The target is a cell wall-binding repeat-containing protein, possibly a single domain of it.

Target sequence: MRSGIVYIASGENYPDALSASAAAVQEYAPVFLVTKNSIPDATKAVLSSFKPLRIVVLGGPNTISDAVVSEIGQYLRP

Starting antibody Fv, numbered sequentially along each chain: VH: QVQLVQSGAEMKKPGSSVKVSCKASGGSFYIYSIDWVRQAPGQGLEWMGGILPIFDTTKYAEKFQGRLTITADRATNTAYMELSSLRFEDTAIYYCARLDIVGWIPGYIDYWGQGTLVTVSS VL: DIVMTQSPLSLPVTPGEPASISCRSNQSLVLGYDLNLLNWYLQRPGQSPQVLIYFASLRAPGVPDRFSGSGSGTDFTLKISRVEAEDVGVYYCMQSLQYPLTFGPGTKVDIK

A model of the two together, with the target as the first chain:
Amino acid sequence: MRSGIVYIASGENYPDALSASAAAVQEYAPVFLVTKNSIPDATKAVLSSFKPLRIVVLGGPNTISDAVVSEIGQYLRP
Amino acid sequence: QVQLVQSGAEMKKPGSSVKVSCKASGGSFYIYSIDWVRQAPGQGLEWMGGILPIFDTTKYAEKFQGRLTITADRATNTAYMELSSLRFEDTAIYYCARLDIVGWIPGYIDYWGQGTLVTVSS
Amino acid sequence: DIVMTQSPLSLPVTPGEPASISCRSNQSLVLGYDLNLLNWYLQRPGQSPQVLIYFASLRAPGVPDRFSGSGSGTDFTLKISRVEAEDVGVYYCMQSLQYPLTFGPGTKVDIK
């Protein structure tokens, strides 16, 4: 992770995942996939280690819940 | 609870093909890679390849390139492997496995199917 | 390809006593600063493998706390603090830093 930026998209919404992938290539940022209501365990471990400077979440509350967005925010660098 | 259920045992002749199914339930099908690992009798575990269903992207171990095809059907939450030009040394238990992948990082396998015995004999 | 080795290949144990299994790689498994992409699996007789430890030290859900993992870089250890009868089987390490995914040869744990 060269830029300190992580993109997050729902794996249940293909257009958001595809858009995140295009933006991520341009910024040398990884794309991590979540579901509406959960973050996979390996993704949590990687986020805890990386402590990204900025997280870009693609999708509204119908594709990624407010609870997941709030949890994602906890991985930001202090 | 996540469950991976595979199709039943197969008896095959050398030179033929086998197709094994792996139906996933109890979790998201799209964001996890479905990988295939085989185990010859009395031997260890050998990774063969996998598919990430959201992007339909595949990876194959070099030794299986050209003989192995992995596909996914998102409508039925089922992945398939097809191994062609079977040889006696392809006799093994074939497992599907769910890889908790993180971006481009292969994460770890968190769930395994029950295995499918494929026997190749004359 | 990353080559994984294990020692011992056979480990007779007495229930109630500790056990320790070593795994080594021919390349560092570190990603970033502190992620070690090394995983441990148990295959009980007649069963599919199941995950015990991921990323060197993280216990998978439902795995008893008598199982612990440690190590970094190229050297890793799985410990069972107090062996139980259901712990018999073959233990495999697997690296997941890069494709192809590769497993160690296995350590067969049996009751003495």

All structures and binding effects described here are inferred by computation, not measured.

## Design 1

What happens with light-chain G32T and P61G?

Prediction: The pair is beneficial and is carried forward. Gly32 had no lasting contact, whereas threonine's hydroxyl and methyl suit neighbouring polar and aromatic residues: it hydrogen-bonds to target Ser49 and rests against Phe50. Position 61 gives up only a glancing touch on target Asp41. Threonine is the likelier contributor, though it is not tested alone.

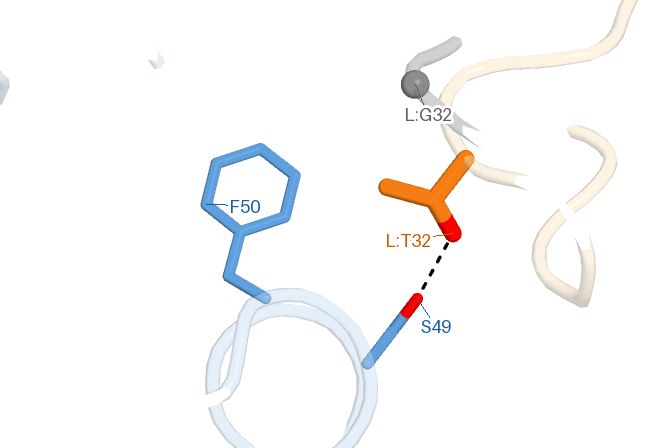
Light-chain G32T beside target Ser49 and Phe50, with the old side chain gray, the new orange and the target blue. In every panel, a dashed line is a polar contact in that particular model; only those that persist from model to model count as bonds in the text.

## Design 2

Do heavy-chain W104M and Y108F, with light-chain V30L, help?

Prediction: This design scores above the best so far and replaces it. Without its hydroxyl, the ring at 108 keeps target Ala42 and also meets Asp41. Met104 gives up tryptophan's contact with target Pro30, and light-chain position 30 stays clear of the target. The closer ring fit may outweigh the loss.

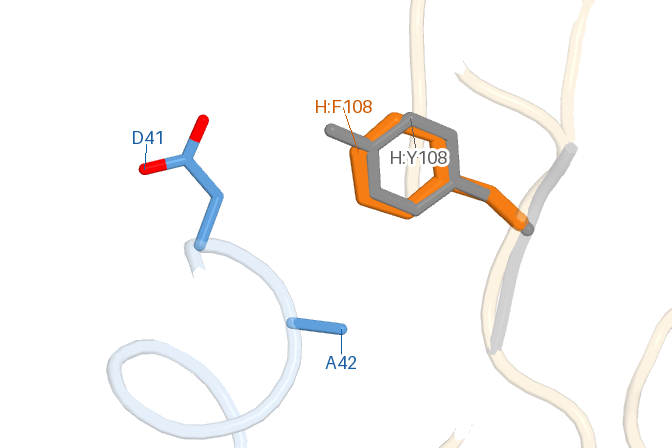
Heavy-chain Y108F with target Asp41 and Ala42.

## Design 3

How do heavy-chain I31V, F55L and V102I fare?

Prediction: They are strongly deleterious and are dropped. The shorter Val31 gains target Thr35 but loses Val34 and Pro40. Leu55 loses the ring's contacts with target Tyr14 and Ala17, and Ile102 loses Thr43. All three remain hydrophobic, suggesting that shape matters too.

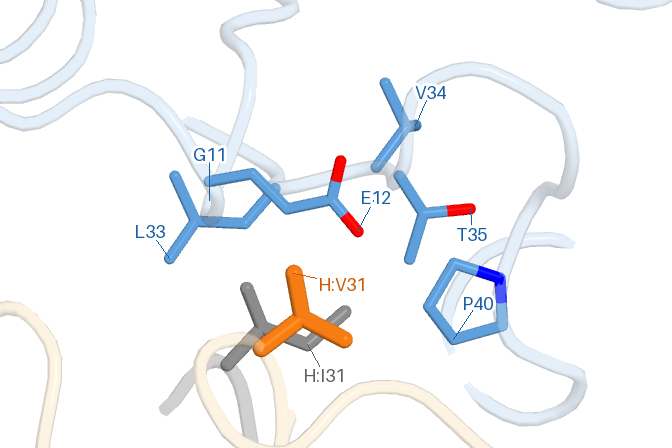
Heavy-chain I31V near target Leu33, Val34, Thr35 and Pro40.

## Design 4

What do heavy-chain Y30S and D100E do?

Prediction: The design ranks higher and becomes the best so far. Tyr30 only grazed target Gly11, while the small serine hydrogen-bonds to its backbone. Glu100 keeps aspartate's bonds to the target backbone at Asp41 and Ala42, although its charge lies near that of Asp41. Heavy-chain Ser28 gains target Glu12 and light-chain Tyr54 gains Asp41, perhaps offsetting contacts lost by heavy-chain Ile31 and Ile54.

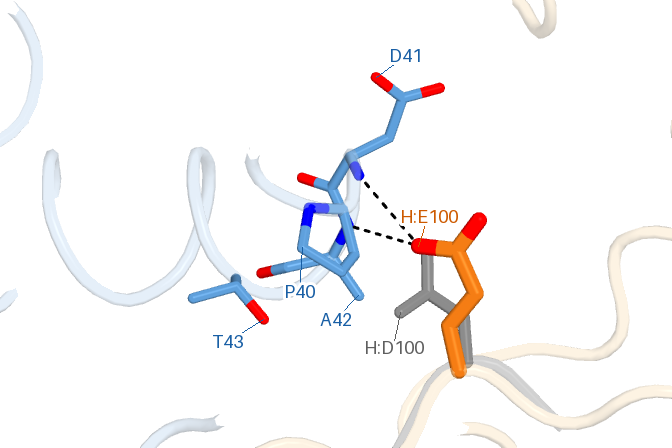
Heavy-chain D100E with target Pro40, Asp41, Ala42 and Thr43.

## Design 5

Where do heavy-chain S28T and light-chain T32G lead?

Prediction: The design ranks much lower and is set aside. Thr28 touches target Glu12 and Thr35 but lacks serine's hydrogen bond to Glu12. Gly32 forfeits both target Ser49 and Phe50. Losing hydrogen bonds on both chains plausibly explains the fall.

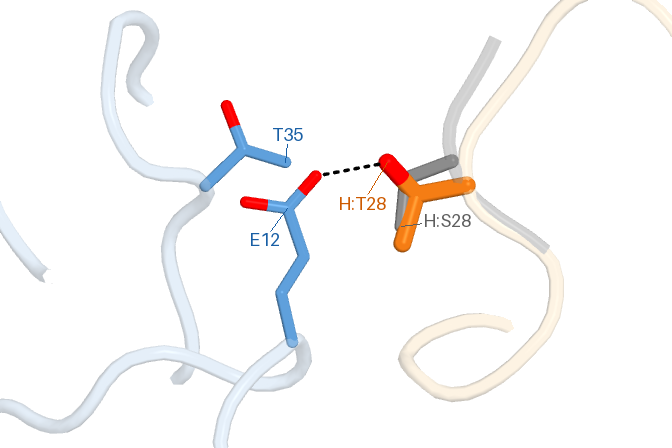
Heavy-chain S28T with target Glu12 and Thr35.

## Design 6

What about heavy-chain S30N and G103V?

Prediction: This pair scores far below the best design so far and is not kept. Asn30 loses the bond to target Gly11 and merely brushes the loop. Val103 reaches target Pro30 and Phe32, where glycine made little contact, but heavy-chain Ser28 and light-chain Leu31 lose contacts. The added bulk may shift the antibody.

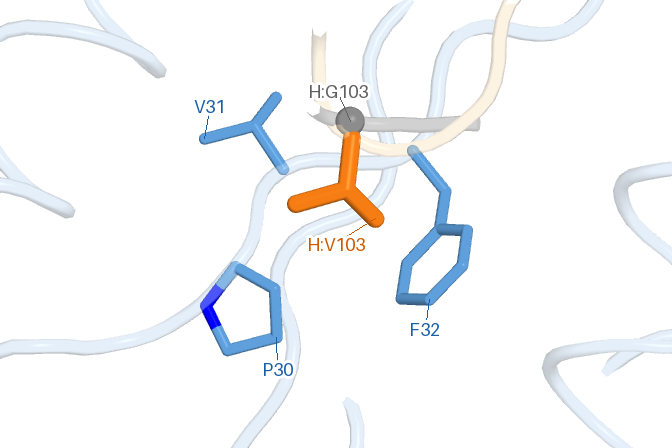
Heavy-chain G103V with target Pro30, Val31 and Phe32.

## Design 7

How do light-chain F55Y and L58V compare?

Prediction: They are markedly deleterious and are discarded. Tyr55 covers target Ala42 and Ala45 as phenylalanine did, and Val58 loses only a faint touch on Ala45. These local changes explain little. Elsewhere, heavy-chain Ser30 loses its bond to target Gly11, and light-chain Tyr54 leaves Asp41.

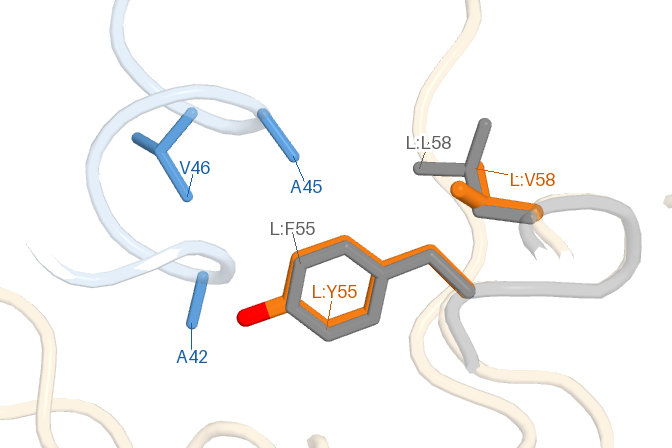
Light-chain F55Y and L58V near target Ala42, Ala45 and Val46.

## Design 8

What follows from heavy-chain F55Y and G103R?

Prediction: The design ranks far lower and is dropped. Tyr55 trades target Tyr14 and Ala17 for Leu33 and a hydrogen bond to Ser21. Arg103 lies against target Pro30 and Phe32. As with Val103, heavy-chain Ser28 and light-chain Leu31 lose contacts, and the bond to target Gly11 disappears, so the new interactions may cost established ones.

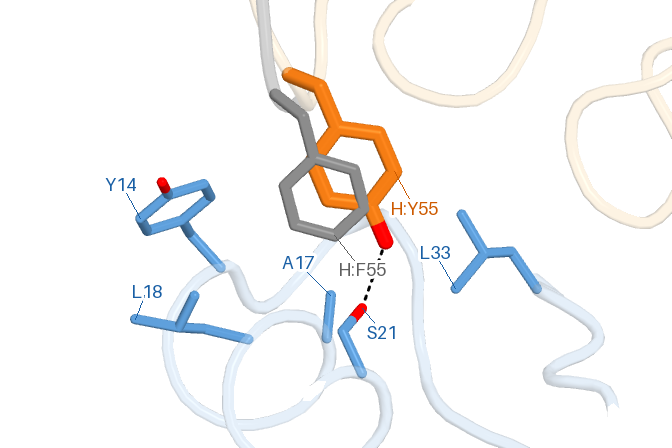
Heavy-chain F55Y among target Tyr14, Ala17, Ser21 and Leu33.

## Design 9

What is the effect of light-chain L31F, Y33R and F55E?

Prediction: It is strongly deleterious, and none is retained. No reliable binding arrangement emerges, so the new contacts are unknown. Leu31 had met target Phe50, and Tyr33 had no stable partner. Glutamate seems a poor substitute for a ring covering the nonpolar target Ala42 and Ala45.

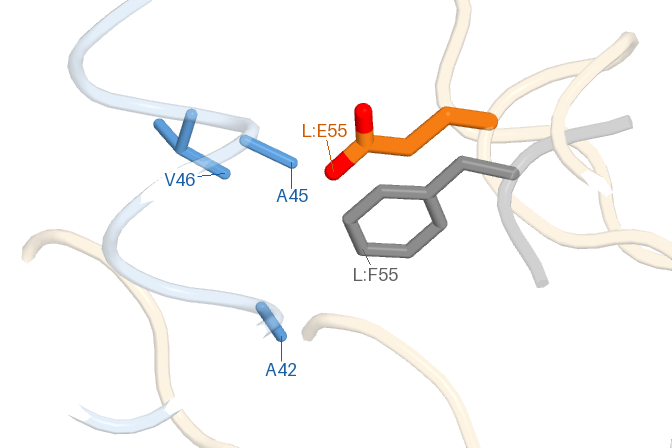
Light-chain F55E with target Ala42, Ala45 and Val46.

## Design 10

How does heavy-chain V102L fare with light-chain Y54H and L58D?

Prediction: The design scores far lower and is set aside, its placement uncertain. Val102 had nestled among target Phe32, Ala42, Thr43 and Val46, where leucine may be too long. The light-chain mutations replace a ring against target Asp41 and put charge near Ala45, so any of the three could contribute.

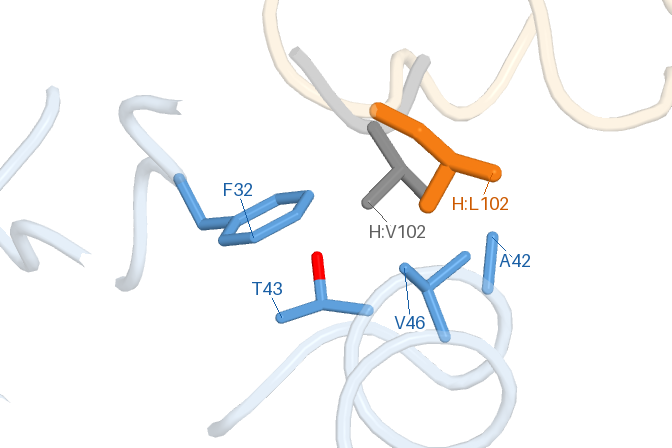
Heavy-chain V102L among target Phe32, Ala42, Thr43 and Val46.

## Design 11

And heavy-chain S30L with light-chain F55A?

Prediction: They rank much lower and are discarded. The complex cannot be modelled with confidence, but leucine has no hydroxyl to offer target Gly11, and alanine probably leaves target Ala42 and Ala45 uncovered.

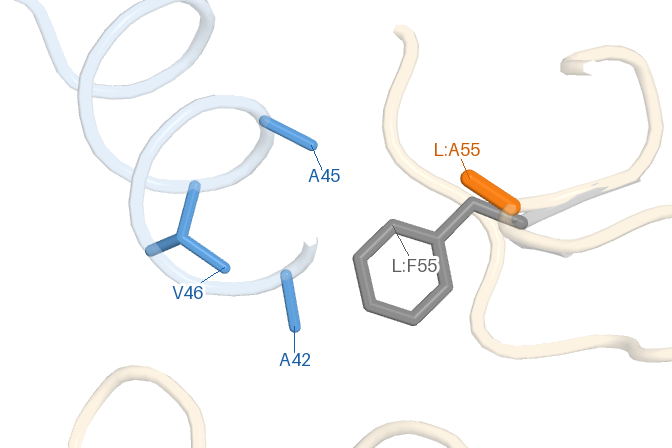
Light-chain F55A, overlaid on the earlier pose, near target Ala42, Ala45 and Val46.

## Design 12

What if heavy-chain S28L, I31L and F108L are combined?

Prediction: The combination is highly deleterious and is dropped. Leu28 touches target Glu12 and Thr35 without a hydrogen bond. Leu31 keeps target Leu33 and Val34 but loses Gly11. Leu108 only skims target Ala42, and heavy-chain Glu100 loses its bond to Asp41, hinting that the flat ring supports its neighbour.

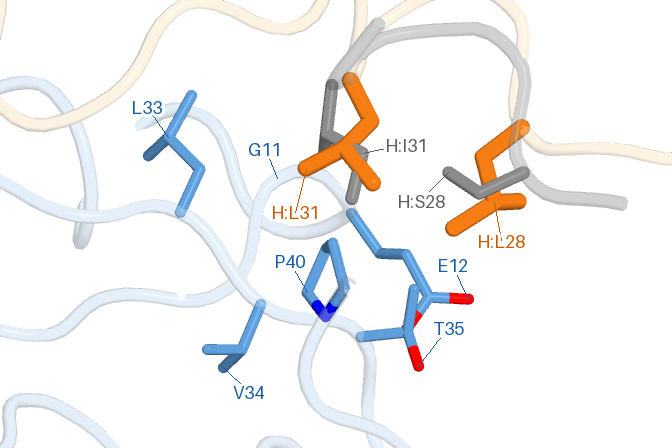
Heavy-chain I31L and S28L near target Gly11, Glu12, Leu33, Val34 and Thr35.

## Design 13

How does heavy-chain G103R do alongside light-chain T32P and Y54E?

Prediction: It scores far below the best design so far and is not kept. With no dependable pose, explanations are tentative. Arginine adds bulk near target Phe32, proline removes the hydroxyl that bonded to target Ser49, and glutamate may repel target Asp41.

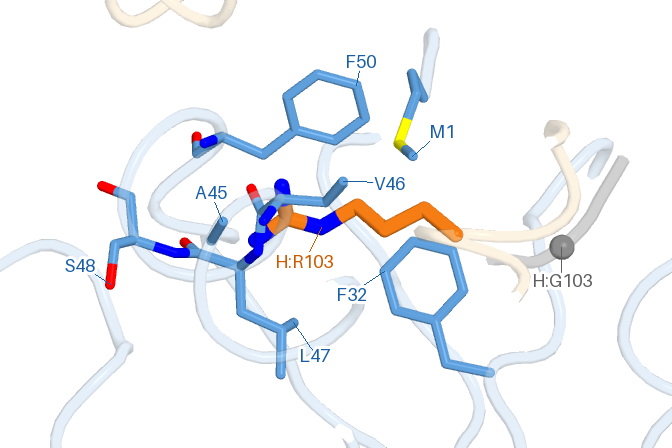
Heavy-chain G103R, overlaid on the earlier pose, near target Phe32, Val46 and Phe50.

## Design 14

What comes of heavy-chain E100D and F108W?

Prediction: The design ranks far lower and is set aside. Asp100 keeps the backbone bond to target Ala42 but not Asp41, and the larger Trp108 only grazes both. Heavy-chain Ser28 and Ser30 also lose interactions. Aspartate served in earlier designs, so tryptophan may be the greater problem.

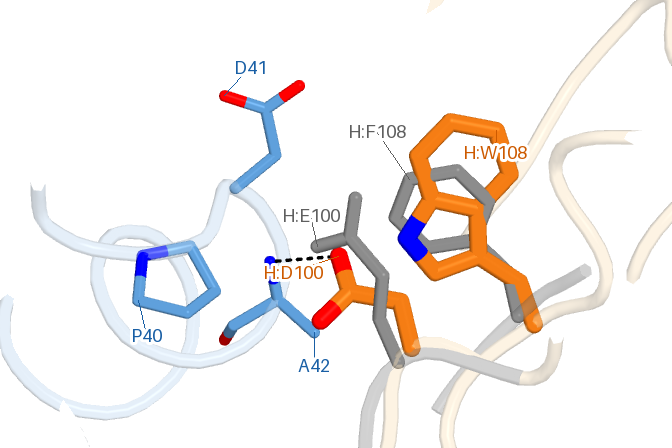
Heavy-chain E100D and F108W with target Pro40, Asp41 and Ala42.

## Design 15

Where does heavy-chain F108I rank with light-chain Y33W and D34V?

Prediction: It ranks much lower, and all three are dropped. Unlike tyrosine, Trp33 meets target Pro30, Phe32, Val46 and Phe50, and its backbone bonds to Ser49. However, Val34 loses aspartate's bond to that serine, Ile108 scarcely reaches target Ala42, and heavy-chain Glu100 again loses its bond to Asp41. The extra hydrophobic contact apparently does not compensate.

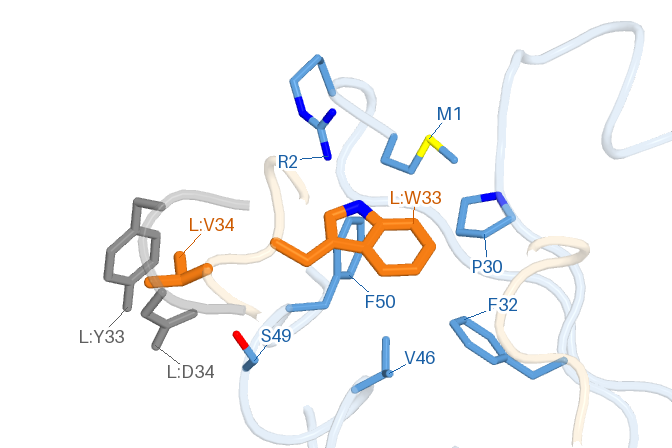
Light-chain Y33W and D34V near target Phe32, Val46, Ser49 and Phe50, with the old binder overlaid on the new pose.

## Design 16

What changes with heavy-chain E100M and light-chain G61P?

Prediction: The pair is strongly deleterious and is discarded. Met100 touches target Pro40 but loses the backbone bonds to Asp41 and Ala42. Light-chain position 61 has no persistent contact either way. The carboxylate's bonds seem worth more than relief from repulsion by target Asp41.

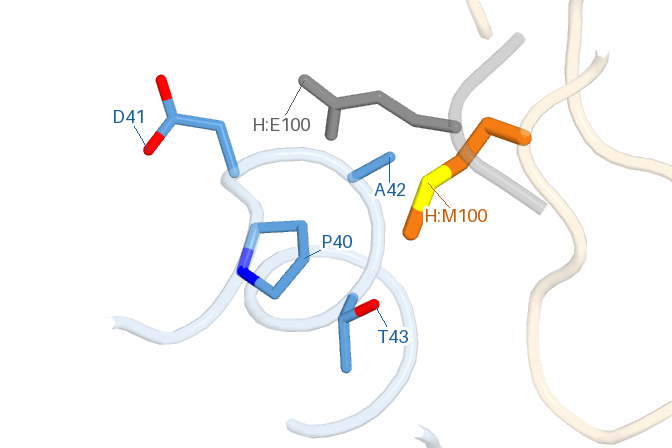
Heavy-chain E100M with target Pro40, Asp41, Ala42 and Thr43.

## Design 17

How do heavy-chain V102W and light-chain Y33L turn out?

Prediction: They score far lower and are not kept. The antibody's position is uncertain. Tyr33 had no lasting contact to lose, so suspicion falls on tryptophan crowding the space between target Phe32, Ala42 and Val46.

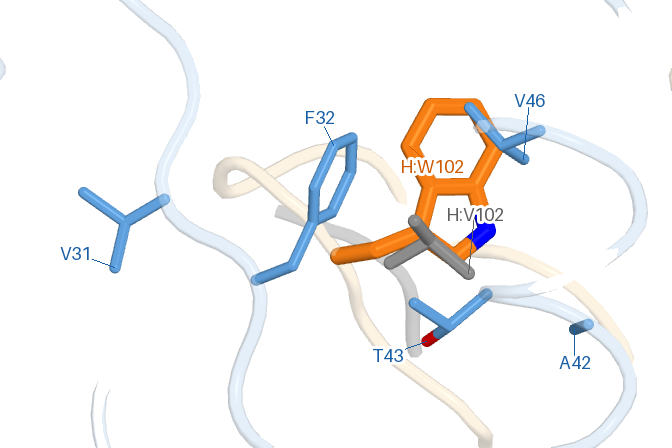
Heavy-chain V102W among target Phe32, Ala42, Thr43 and Val46.

## What the predictions favor

Design 4 is the best overall and ranks far above the start, with a moderately confident predicted interface. It carries heavy-chain Y30S, D100E, W104M and Y108F, and light-chain V30L, G32T and P61G.

Final sequence: VH: QVQLVQSGAEMKKPGSSVKVSCKASGGSFSIYSIDWVRQAPGQGLEWMGGILPIFDTTKYAEKFQGRLTITADRATNTAYMELSSLRFEDTAIYYCARLEIVGMIPGFIDYWGQGTLVTVSS VL: DIVMTQSPLSLPVTPGEPASISCRSNQSLLLTYDLNLLNWYLQRPGQSPQVLIYFASLRAGGVPDRFSGSGSGTDFTLKISRVEAEDVGVYYCMQSLQYPLTFGPGTKVDIK

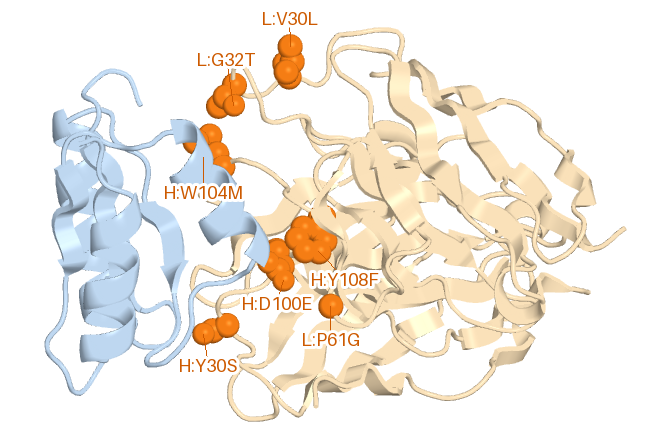
The final complex, with the target pale blue, the binder pale orange and the changed side chains as orange spheres.

Because mutations always came in groups, single-position preferences are inferences. The predictions favor well-fitted hydrophobic side chains: heavy-chain Val102 among target Phe32, Ala42, Thr43 and Val46, and heavy-chain Ile31 against Leu33 and Val34. They favor phenylalanine at heavy-chain 55 beside target Tyr14, at heavy-chain 108 beside Asp41 and Ala42, and at light-chain 55 over Ala42 and Ala45.

Around these, they favor hydrogen-bonding side chains: heavy-chain Ser28 and Ser30 for target Glu12 and Gly11, heavy-chain Glu100 for the backbone of Asp41 and Ala42, and light-chain Thr32 and Asp34 for Ser49. They argue against enlarging heavy-chain Val102 or Gly103, putting charge at light-chain Tyr54 or Phe55, and trading these hydrogen bonds for more hydrophobic contact.